# Side-chain replacements in a minibinder for L-rhamnose mutarotase

The target is L-rhamnose mutarotase from Bacteroidota.

Target sequence: MNPKFNWCFAMLLSLLFAGCFQTTTSSKTGPALEERVFVVNIADDDIKLKEYLQYHKQVWPEVEAGFKKAGYKKIVLYRYANLLVMTITVPAGADLNSMGKIAEGYDPKCAEWNKLMSNYQVGVKGTKPGETWVEATSFYSFINQ

Starting binder sequence: QQKPQSPKEETAEEQKEREKARKVRELEEEIDRVRGPAQDLMKAGNPGSEEKIQALIMRLVSLRQRLFDVLNQ

In silico complex, binder last:
């Protein structure tokens, strides 16, 4: 009913409030950073796919400023066919829900960008209608010490 | 007893809404006009068409941004 609230949490960090695991993973070999991983699909429409990629050739400056204000250290988007994988590097123990609110609230353009991007995204298997990004859970890691 | 409202007697607010609706229709029609040729070129798969396809995609992105801006005013 109220897509605006879903959008506040859906763009790059959808459903983080419900599924945000703020457990610190072990990271003793580098800076006190942690990586969070999210997945979503692009709608099965070749034009939409090309438009989505085109938008990301020049992400709106206000959106990137919002990322900086929120404290994200690194954001990378990967694509395989219609699957998108986003990695977000943040300070260890960071509250992604709070960071997402800061990023989206930085400028009206940030919320507009999130709304626009949601027109291209569909949730992966196991998500509810209208949901987009969902956090992937780590189940194996190897650290060469 | 009730006089019908006509376009010539529109309030300023009604005129603004009419102008917004006209801009939306024009943008939607232009998007449709660009989308069709882009789809046709992609289906044809001709090796020399990538630049033309990309230009049409850039046009579509521009039009959708303008439509989004109009809808949110």
């Amino acid at each position: 009913m109220n897509p605006k609230f879903n959008w506040c949490f859906a763009m790059l960090l959808s459903l983080l409030f419900a599924g945000c695991f703020q457990t610190t993973t072990s990271s003793k070999t580098g800076p006190a950073l942690e990586e969070r991983v999210f997945v979503v699909n692009i709608a099965d429409d070749d034009i939409k796919l090309k438009e989505y990629l085109q938008y990301h050739k020049q992400v709106w400056p206000e959106v990137e400023a919002g990322f900086k204000k929120a404290g994200y250290k690194k954001i990378v988007l990967y694509r395989y066919a219609n699957l998108l994988v986003m990695t977000i590097t943040v300070p260890a123990g960071a509250d992604l829900n709070s960071m997402g609110k800061i990023a989206e609230g930085y400028d009206p353009k940030c919320a507009e960008w999130n709304k626009l991007m949601s027109n291209y995204q569909v949730g992966v298997k196991g998500t509810k209608p209208g949901e987009t990004w969902v956090e992937a859970t780590s189940f194996y890691s190897f650290i060469n010490q | 007893q009730q006089k019908p409202q006509s376009p010539k007697e529109e309030t300023a607010e009604e005129q603004k809404e009419r102008e917004k609706a006209r801009k939306v229709r024009e943008l939607e029609e232009e998007i449709d006009r660009v989308r069709g040729p882009a789809q046709d070129l992609m289906k044809a798969g001709n090796p020399g068409s990538e630049e033309k396809i990309q230009a049409l995609i850039m046009r579509l992105v521009s039009l959708r941004q303008r439509l989004f801006d109009v809808l949110n005013q």

All structures and binding outcomes here are computed predictions, not measurements.

## Candidate 1: R35K, L60Q, F68Y, D69H

The starting binder is the first template, meaning the best design so far. How does it respond to these replacements?

Result: The candidate scores far below the template and cannot be placed reliably on the target. Binder R35 and D69 originally form salt bridges with target D45 and K109. Lysine keeps the charge needed for the first, but histidine cannot supply the second, which may contribute.

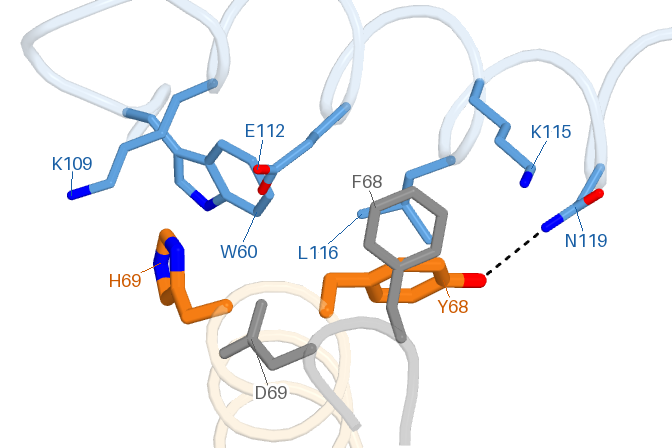
F68Y and D69H near target K109, E112 and K115, with old side chains gray, new ones orange and target residues blue. In every panel, a dashed line is a polar contact in that particular model; a bond that most other predictions lack is treated as absent in the text.

## Candidate 2: A38R, L60G, Q65R, D69I

What follows from introducing two arginines, a glycine and an isoleucine?

Result: The set is computed to be strongly unfavorable, with no dependable binding position. In the template, binder L60 rests against target E51, and binder Q65 against target W60. Glycine removes the first of those side chains and may also loosen the helix.

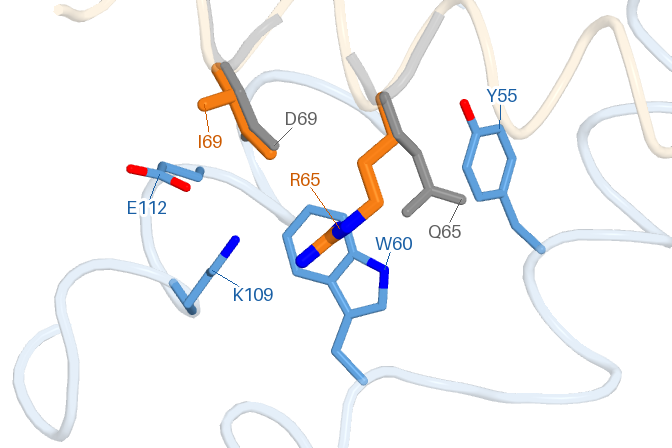
Q65R and D69I, overlaid on the template's pose, beside target Y55, W60, K109 and E112.

## Candidate 3: A38L, M42L, V61A

How do three exchanges among nonpolar residues fare?

Result: They score far below the template, and the docking becomes uncertain. Alanine probably cannot cover target E51, Q54 and Y55 as binder V61 does, while branched leucine may fit target D46, I47 and K50 less well than flexible methionine.

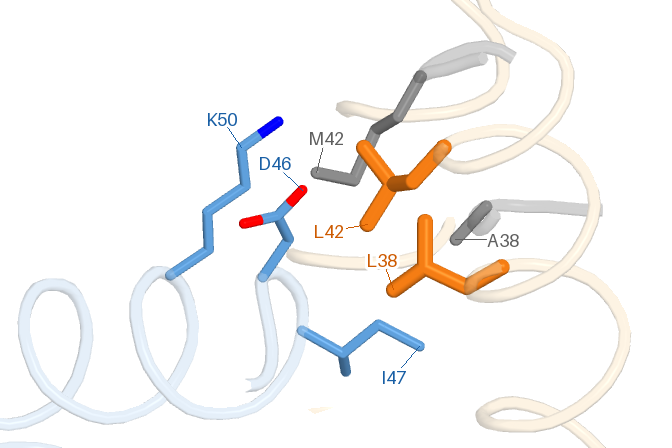
M42L and A38L with target D46, I47 and K50.

## Candidate 4: M42Y, Q54L, I57L, L60H

What happens with rings at binder positions 42 and 60 and leucines at 54 and 57?

Result: This combination is computed to be very unfavorable, leaving no trustworthy complex. Leucine cannot reproduce the side-chain hydrogen bonding of binder Q54, which pairs with target Q54. Reshaping binder I57 may also disturb its fit among target I47, K50, E51 and Q54.

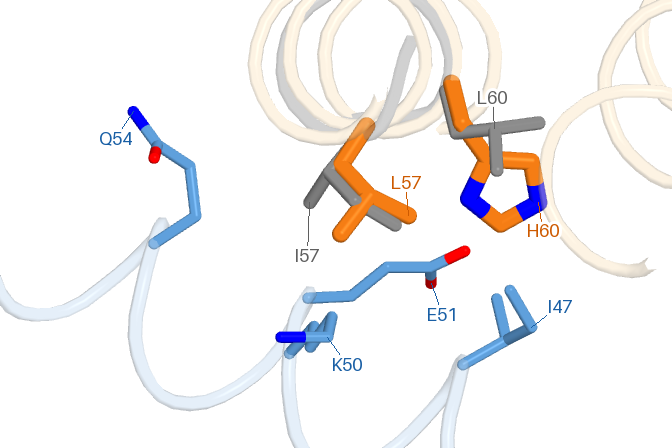
I57L and L60H, superimposed on the template's pose, near target I47, K50, E51 and Q54.

## Candidate 5: R35Q, I57L, R64I, F68Y

Does it matter if two binder arginines become neutral, alongside I57L and F68Y?

Result: The candidate scores far below the template, and its placement is unresolved. Binder R35 and R64 pair with target D45 and E51 beforehand, so removing both positive charges is a plausible cause.

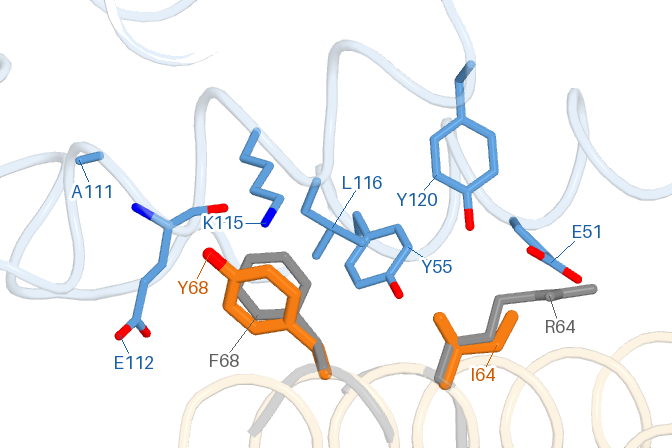
F68Y and R64I, laid onto the template's pose, with target E51, Y55, E112 and K115.

## Candidate 6: I57Y, V61K, Q65F

How do larger side chains along the binder's second helix compare?

Result: They are computed to be highly unfavorable, and no clear binding mode emerges. Compact binder I57 and V61 lie against the target helix carrying E51 and Q54, where a tyrosine ring and a long, charged lysine may lack room.

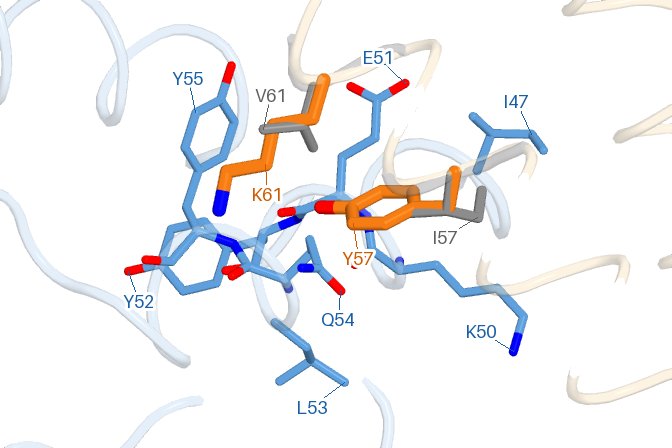
I57Y and V61K, overlaid on the template's pose, along target K50, E51, Q54 and Y55.

## Candidate 7: Q39W, M58T, V61W

What do two tryptophans and a threonine do?

Result: The design scores far below the template, without a credible docked arrangement. In the template, binder Q39 meets target I47, while binder M58 and V61 both meet target Q54. Tryptophan's bulk could hold the helices apart.

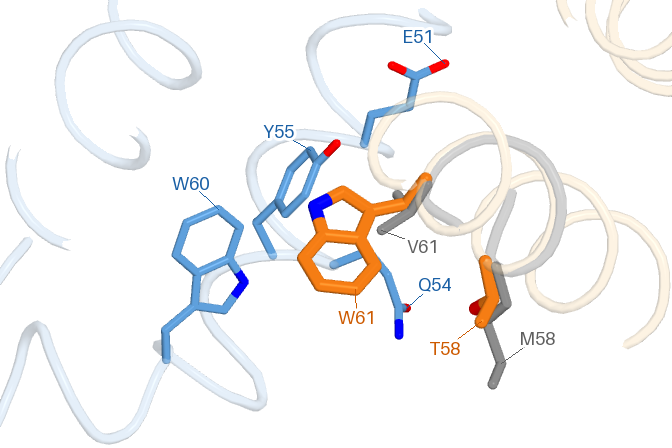
V61W and M58T, placed on the template's pose, near target E51, Q54, Y55 and W60.

## Candidate 8: I53F, Q65H, F68L

What if the binder gains rings at 53 and 65 and gives one up at 68?

Result: The candidate scores about level with the template, which is retained. Binder F53 adds target I47 to the existing K50 contact, H65 stays against target W60, and L68 keeps target E112 but leaves K115. Binder N72 gains a hydrogen bond to target E112 as binder I57 loses target E51, so gains and losses may cancel.

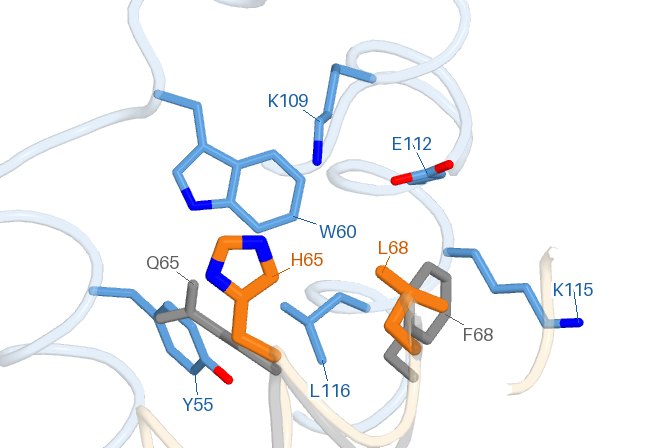
F68L and Q65H with target W60, E112, K115 and L116.

## Candidate 9: A38V, F68L

How does the same leucine perform when paired with valine at binder position 38?

Result: The pair is computed to be strongly favorable and becomes the template. Binder V38 sits against target I47, which alanine only grazed, and position 68 shifts from target E112 and K115 to W60 and L116. Both replacements match nonpolar surfaces, a likely benefit. Binder N72 also gains a hydrogen bond to target E112, while binder D69 loses its salt bridge to target K109.

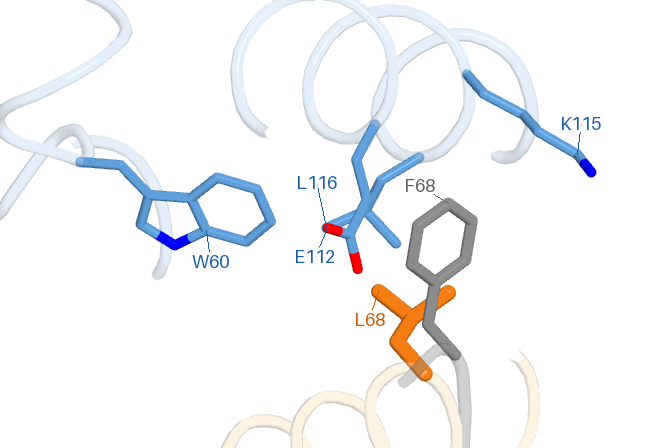
F68L among target W60, E112, K115 and L116.

## Candidate 10: M42Y, Q54E, I57V

With binder V38 and L68 in place, what does this trio change?

Result: It scores below the template. Binder E54 trades a hydrogen bond with target Q54 for a salt bridge with target K57, and binder Y42 and V57 keep their predecessors' partners. Binder Q39 loses target I47, which, along with valine's smaller surface, may outweigh the new charge pair.

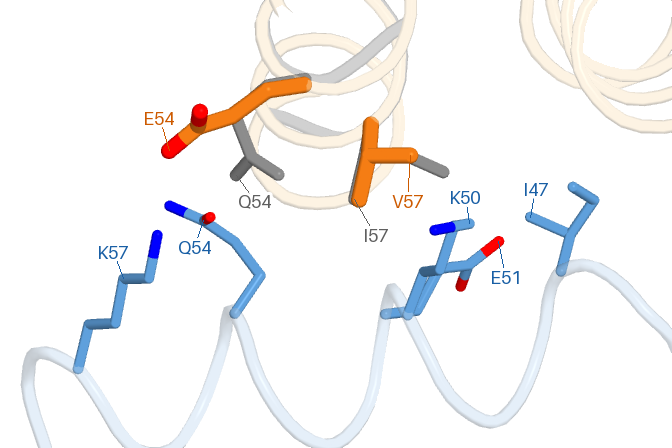
I57V and Q54E beside target K50, E51, Q54 and K57.

## Candidate 11: I53E, I57E, M58H, V61I

How do glutamates facing target K50 fare, together with M58H and V61I?

Result: The group is computed to be markedly unfavorable, with no reliable fit. Binder I53 and I57 had offered nonpolar surface to target K50. Lysine has a long hydrocarbon stem, so covering it may matter more than matching its charge.

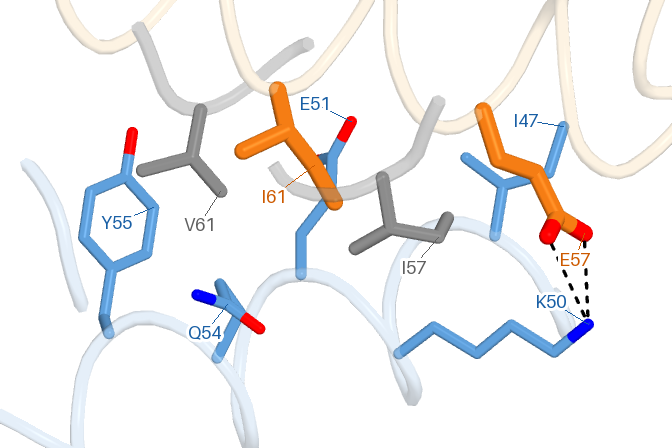
V61I and I57E near target K50, E51, Q54 and Y55.

## Candidate 12: Q39K, M42Y

What comes of lysine and tyrosine on the binder's first helix?

Result: The candidate scores below the template. Binder K39 retains target I47, binder Y42 adds I47 to its target partners D46 and K50, and binder D69 regains its salt bridge to target K109. These contacts do not explain the decline.

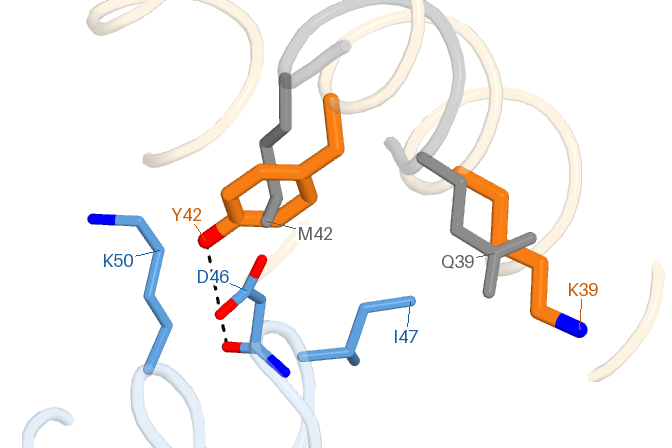
M42Y and Q39K with target D46, I47 and K50.

## Candidate 13: R35Y, Q54D, M58L

What is the effect of tyrosine, aspartate and leucine at these sites?

Result: The set is computed to be favorable and is carried forward. Binder Y35 gives up the salt bridge to target D45 but stays against I47. Binder D54 loses the hydrogen bond to target Q54 and only brushes target K50. Binder L58 keeps target Q54, and binder L68 adds target E112. The lost polar links thus appear dispensable here, perhaps because water competes for them.

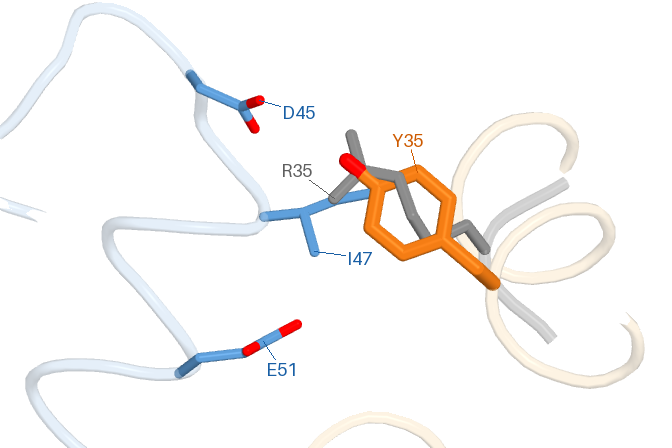
R35Y beside target D45, I47 and E51.

## Candidate 14: I57L, L60E, L68A

How does the template respond to an isomer at 57, an acid at 60 and alanine at 68?

Result: This candidate scores far below it and has no settled position. Binder L60 had touched target E51, so glutamate risks repulsion. Alanine is probably too short to reach target W60, E112 and L116 as binder L68 does.

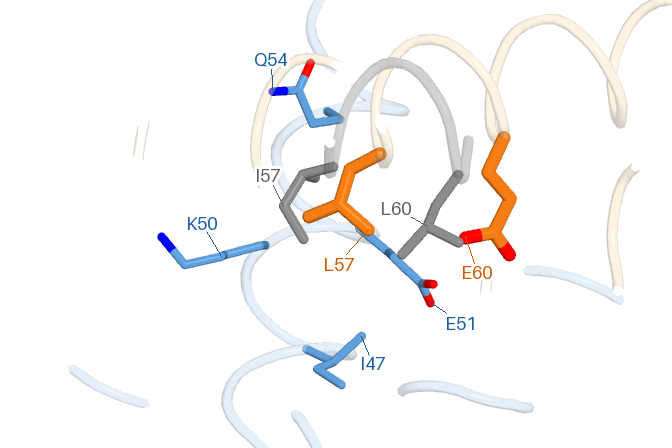
I57L and L60E with target I47, K50, E51 and Q54.

## Candidate 15: I53A, I57F, R64M, N72K

What if two binder isoleucines change size and a positive charge moves from 64 to 72?

Result: The change is computed to be heavily unfavorable, leaving the bound arrangement in doubt. Methionine cannot keep the salt bridge from binder R64 to target E51, and resizing both isoleucines may spoil their fit around target K50.

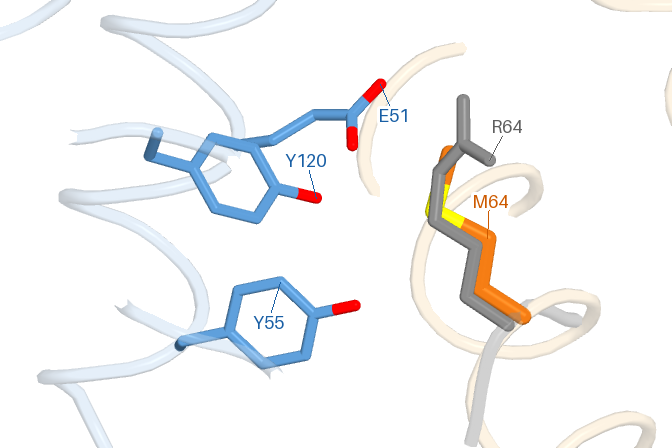
R64M, superimposed on the template's pose, near target E51, Y55 and Y120.

## Candidate 16: Y35N, E50V, V61P, N72E

Where does a set that includes proline at binder position 61 land?

Result: It scores far below the template, with no convincing placement. Proline may distort the helix where binder V61 meets target E51, Q54 and Y55. The set also removes the binder Y35 ring from beside target I47, and the charge that pairs binder E50 with target K50.

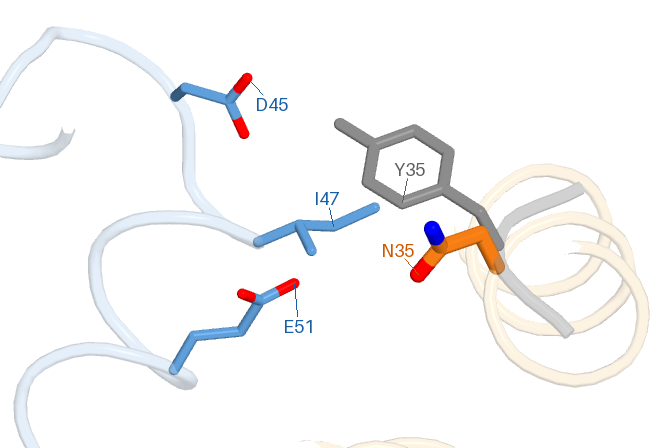
Y35N, laid onto the template's pose, with target D45, I47 and E51.

## Candidate 17: K16R, L58I, L68V, N72S

What do these chemically conservative replacements produce?

Result: The candidate scores above the template and replaces it. Binder I58 still meets target Q54, and binder V68 still meets target W60, E112 and L116. Binder S72 merely skims target E112, where asparagine made a hydrogen bond, and position 16 has no lasting target contact before or after. The contacts leave the gain unexplained.

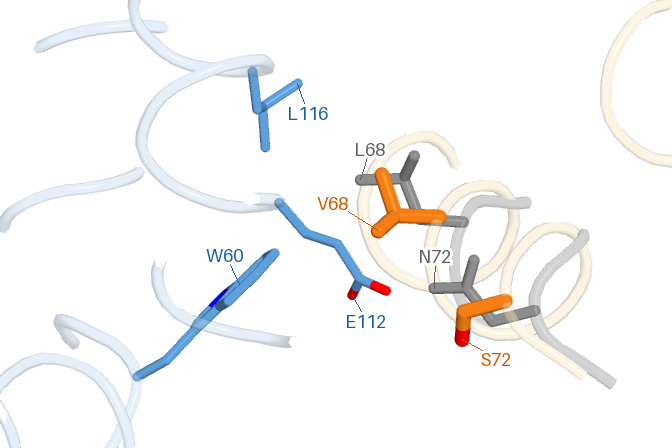
L68V and N72S near target W60, E112 and L116.

## Candidate 18: Y35M, D54Q, I57V, I58W

How does restoring binder Q54 work out alongside three nonpolar exchanges?

Result: The combination is computed to be unfavorable. Binder M35, V57 and W58 keep the same target partners, while binder Q54 only lightly touches target K50, Q54 and K57. With so little change in contacts, the cause is unclear.

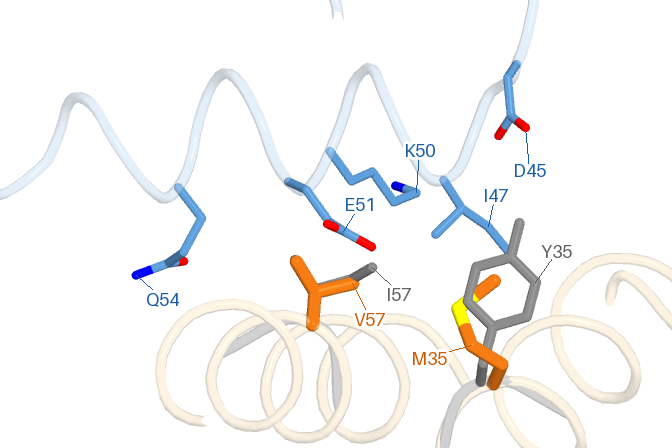
I57V and Y35M with target I47, K50, E51 and Q54.

## Candidate 19: M42Q, I58W, L60Q, V61T

What happens when three nonpolar binder residues turn polar and position 58 becomes tryptophan?

Result: The design scores far below the template and cannot be docked with confidence. Binder M42, L60 and V61 together cover target D46, I47, K50, E51, Q54 and Y55. Polar groups there may have to shed water without gaining compensating hydrogen bonds.

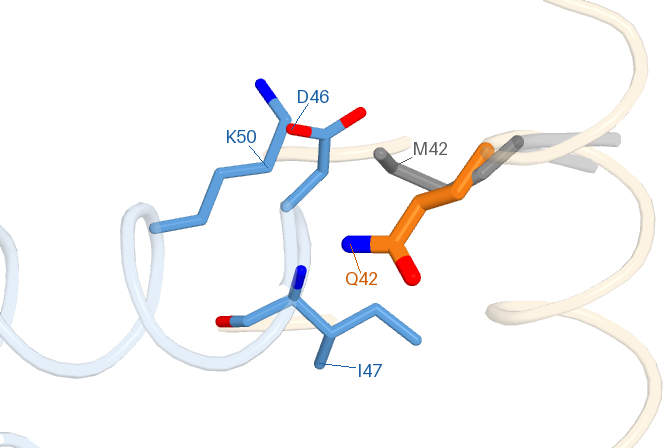
M42Q, overlaid on the template's pose, beside target D46, I47 and K50.

## The final design

Candidate 17 is the best overall and scores far above the starting binder. Relative to the start, it carries K16R, R35Y, A38V, Q54D, M58I, F68V and N72S.

Final sequence: QQKPQSPKEETAEEQREREKARKVRELEEEIDRVYGPVQDLMKAGNPGSEEKIDALIIRLVSLRQRLVDVLSQ

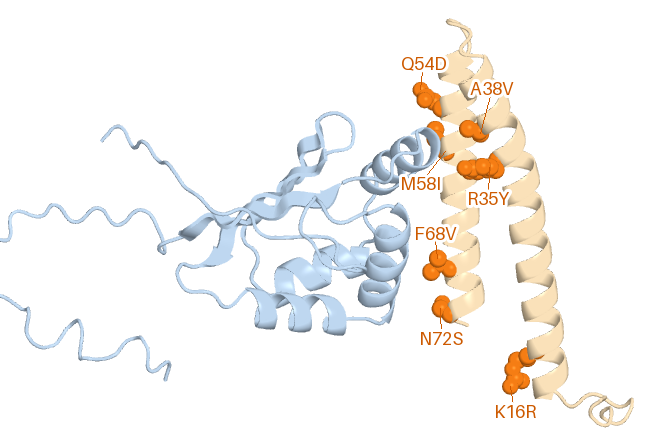
The whole final complex, with the target pale blue, the binder pale orange and side chains that differ from the start as orange spheres.

## What this target wants from a binder

The predictions favor a largely nonpolar binder face, even against charged target residues. Because replacements always come in groups, preferences at single positions are inferences.

On the binder's first helix, Y35, V38, Q39 and flexible M42 surround target I47. On the second, aliphatic I53, I57, I58, L60 and V61 cover the target stretch formed by K50, E51, Q54 and Y55. A medium-sized branched residue at binder position 68, valine or leucine, reaches target W60 and L116.

Among polar contacts, the predictions favor keeping positively charged binder R64 opposite target E51. The final model also has a hydrogen bond from binder Q65 to target W60 and a salt bridge from binder D69 to target K109, although that bridge comes and goes among the better designs.

The changes to avoid center on binder M42, I57, L60, V61 and R64. Every candidate that alters any of them scores below its template, even when the replacement is conservative. The predicted gains come from preserving that core and adjusting the positions around it.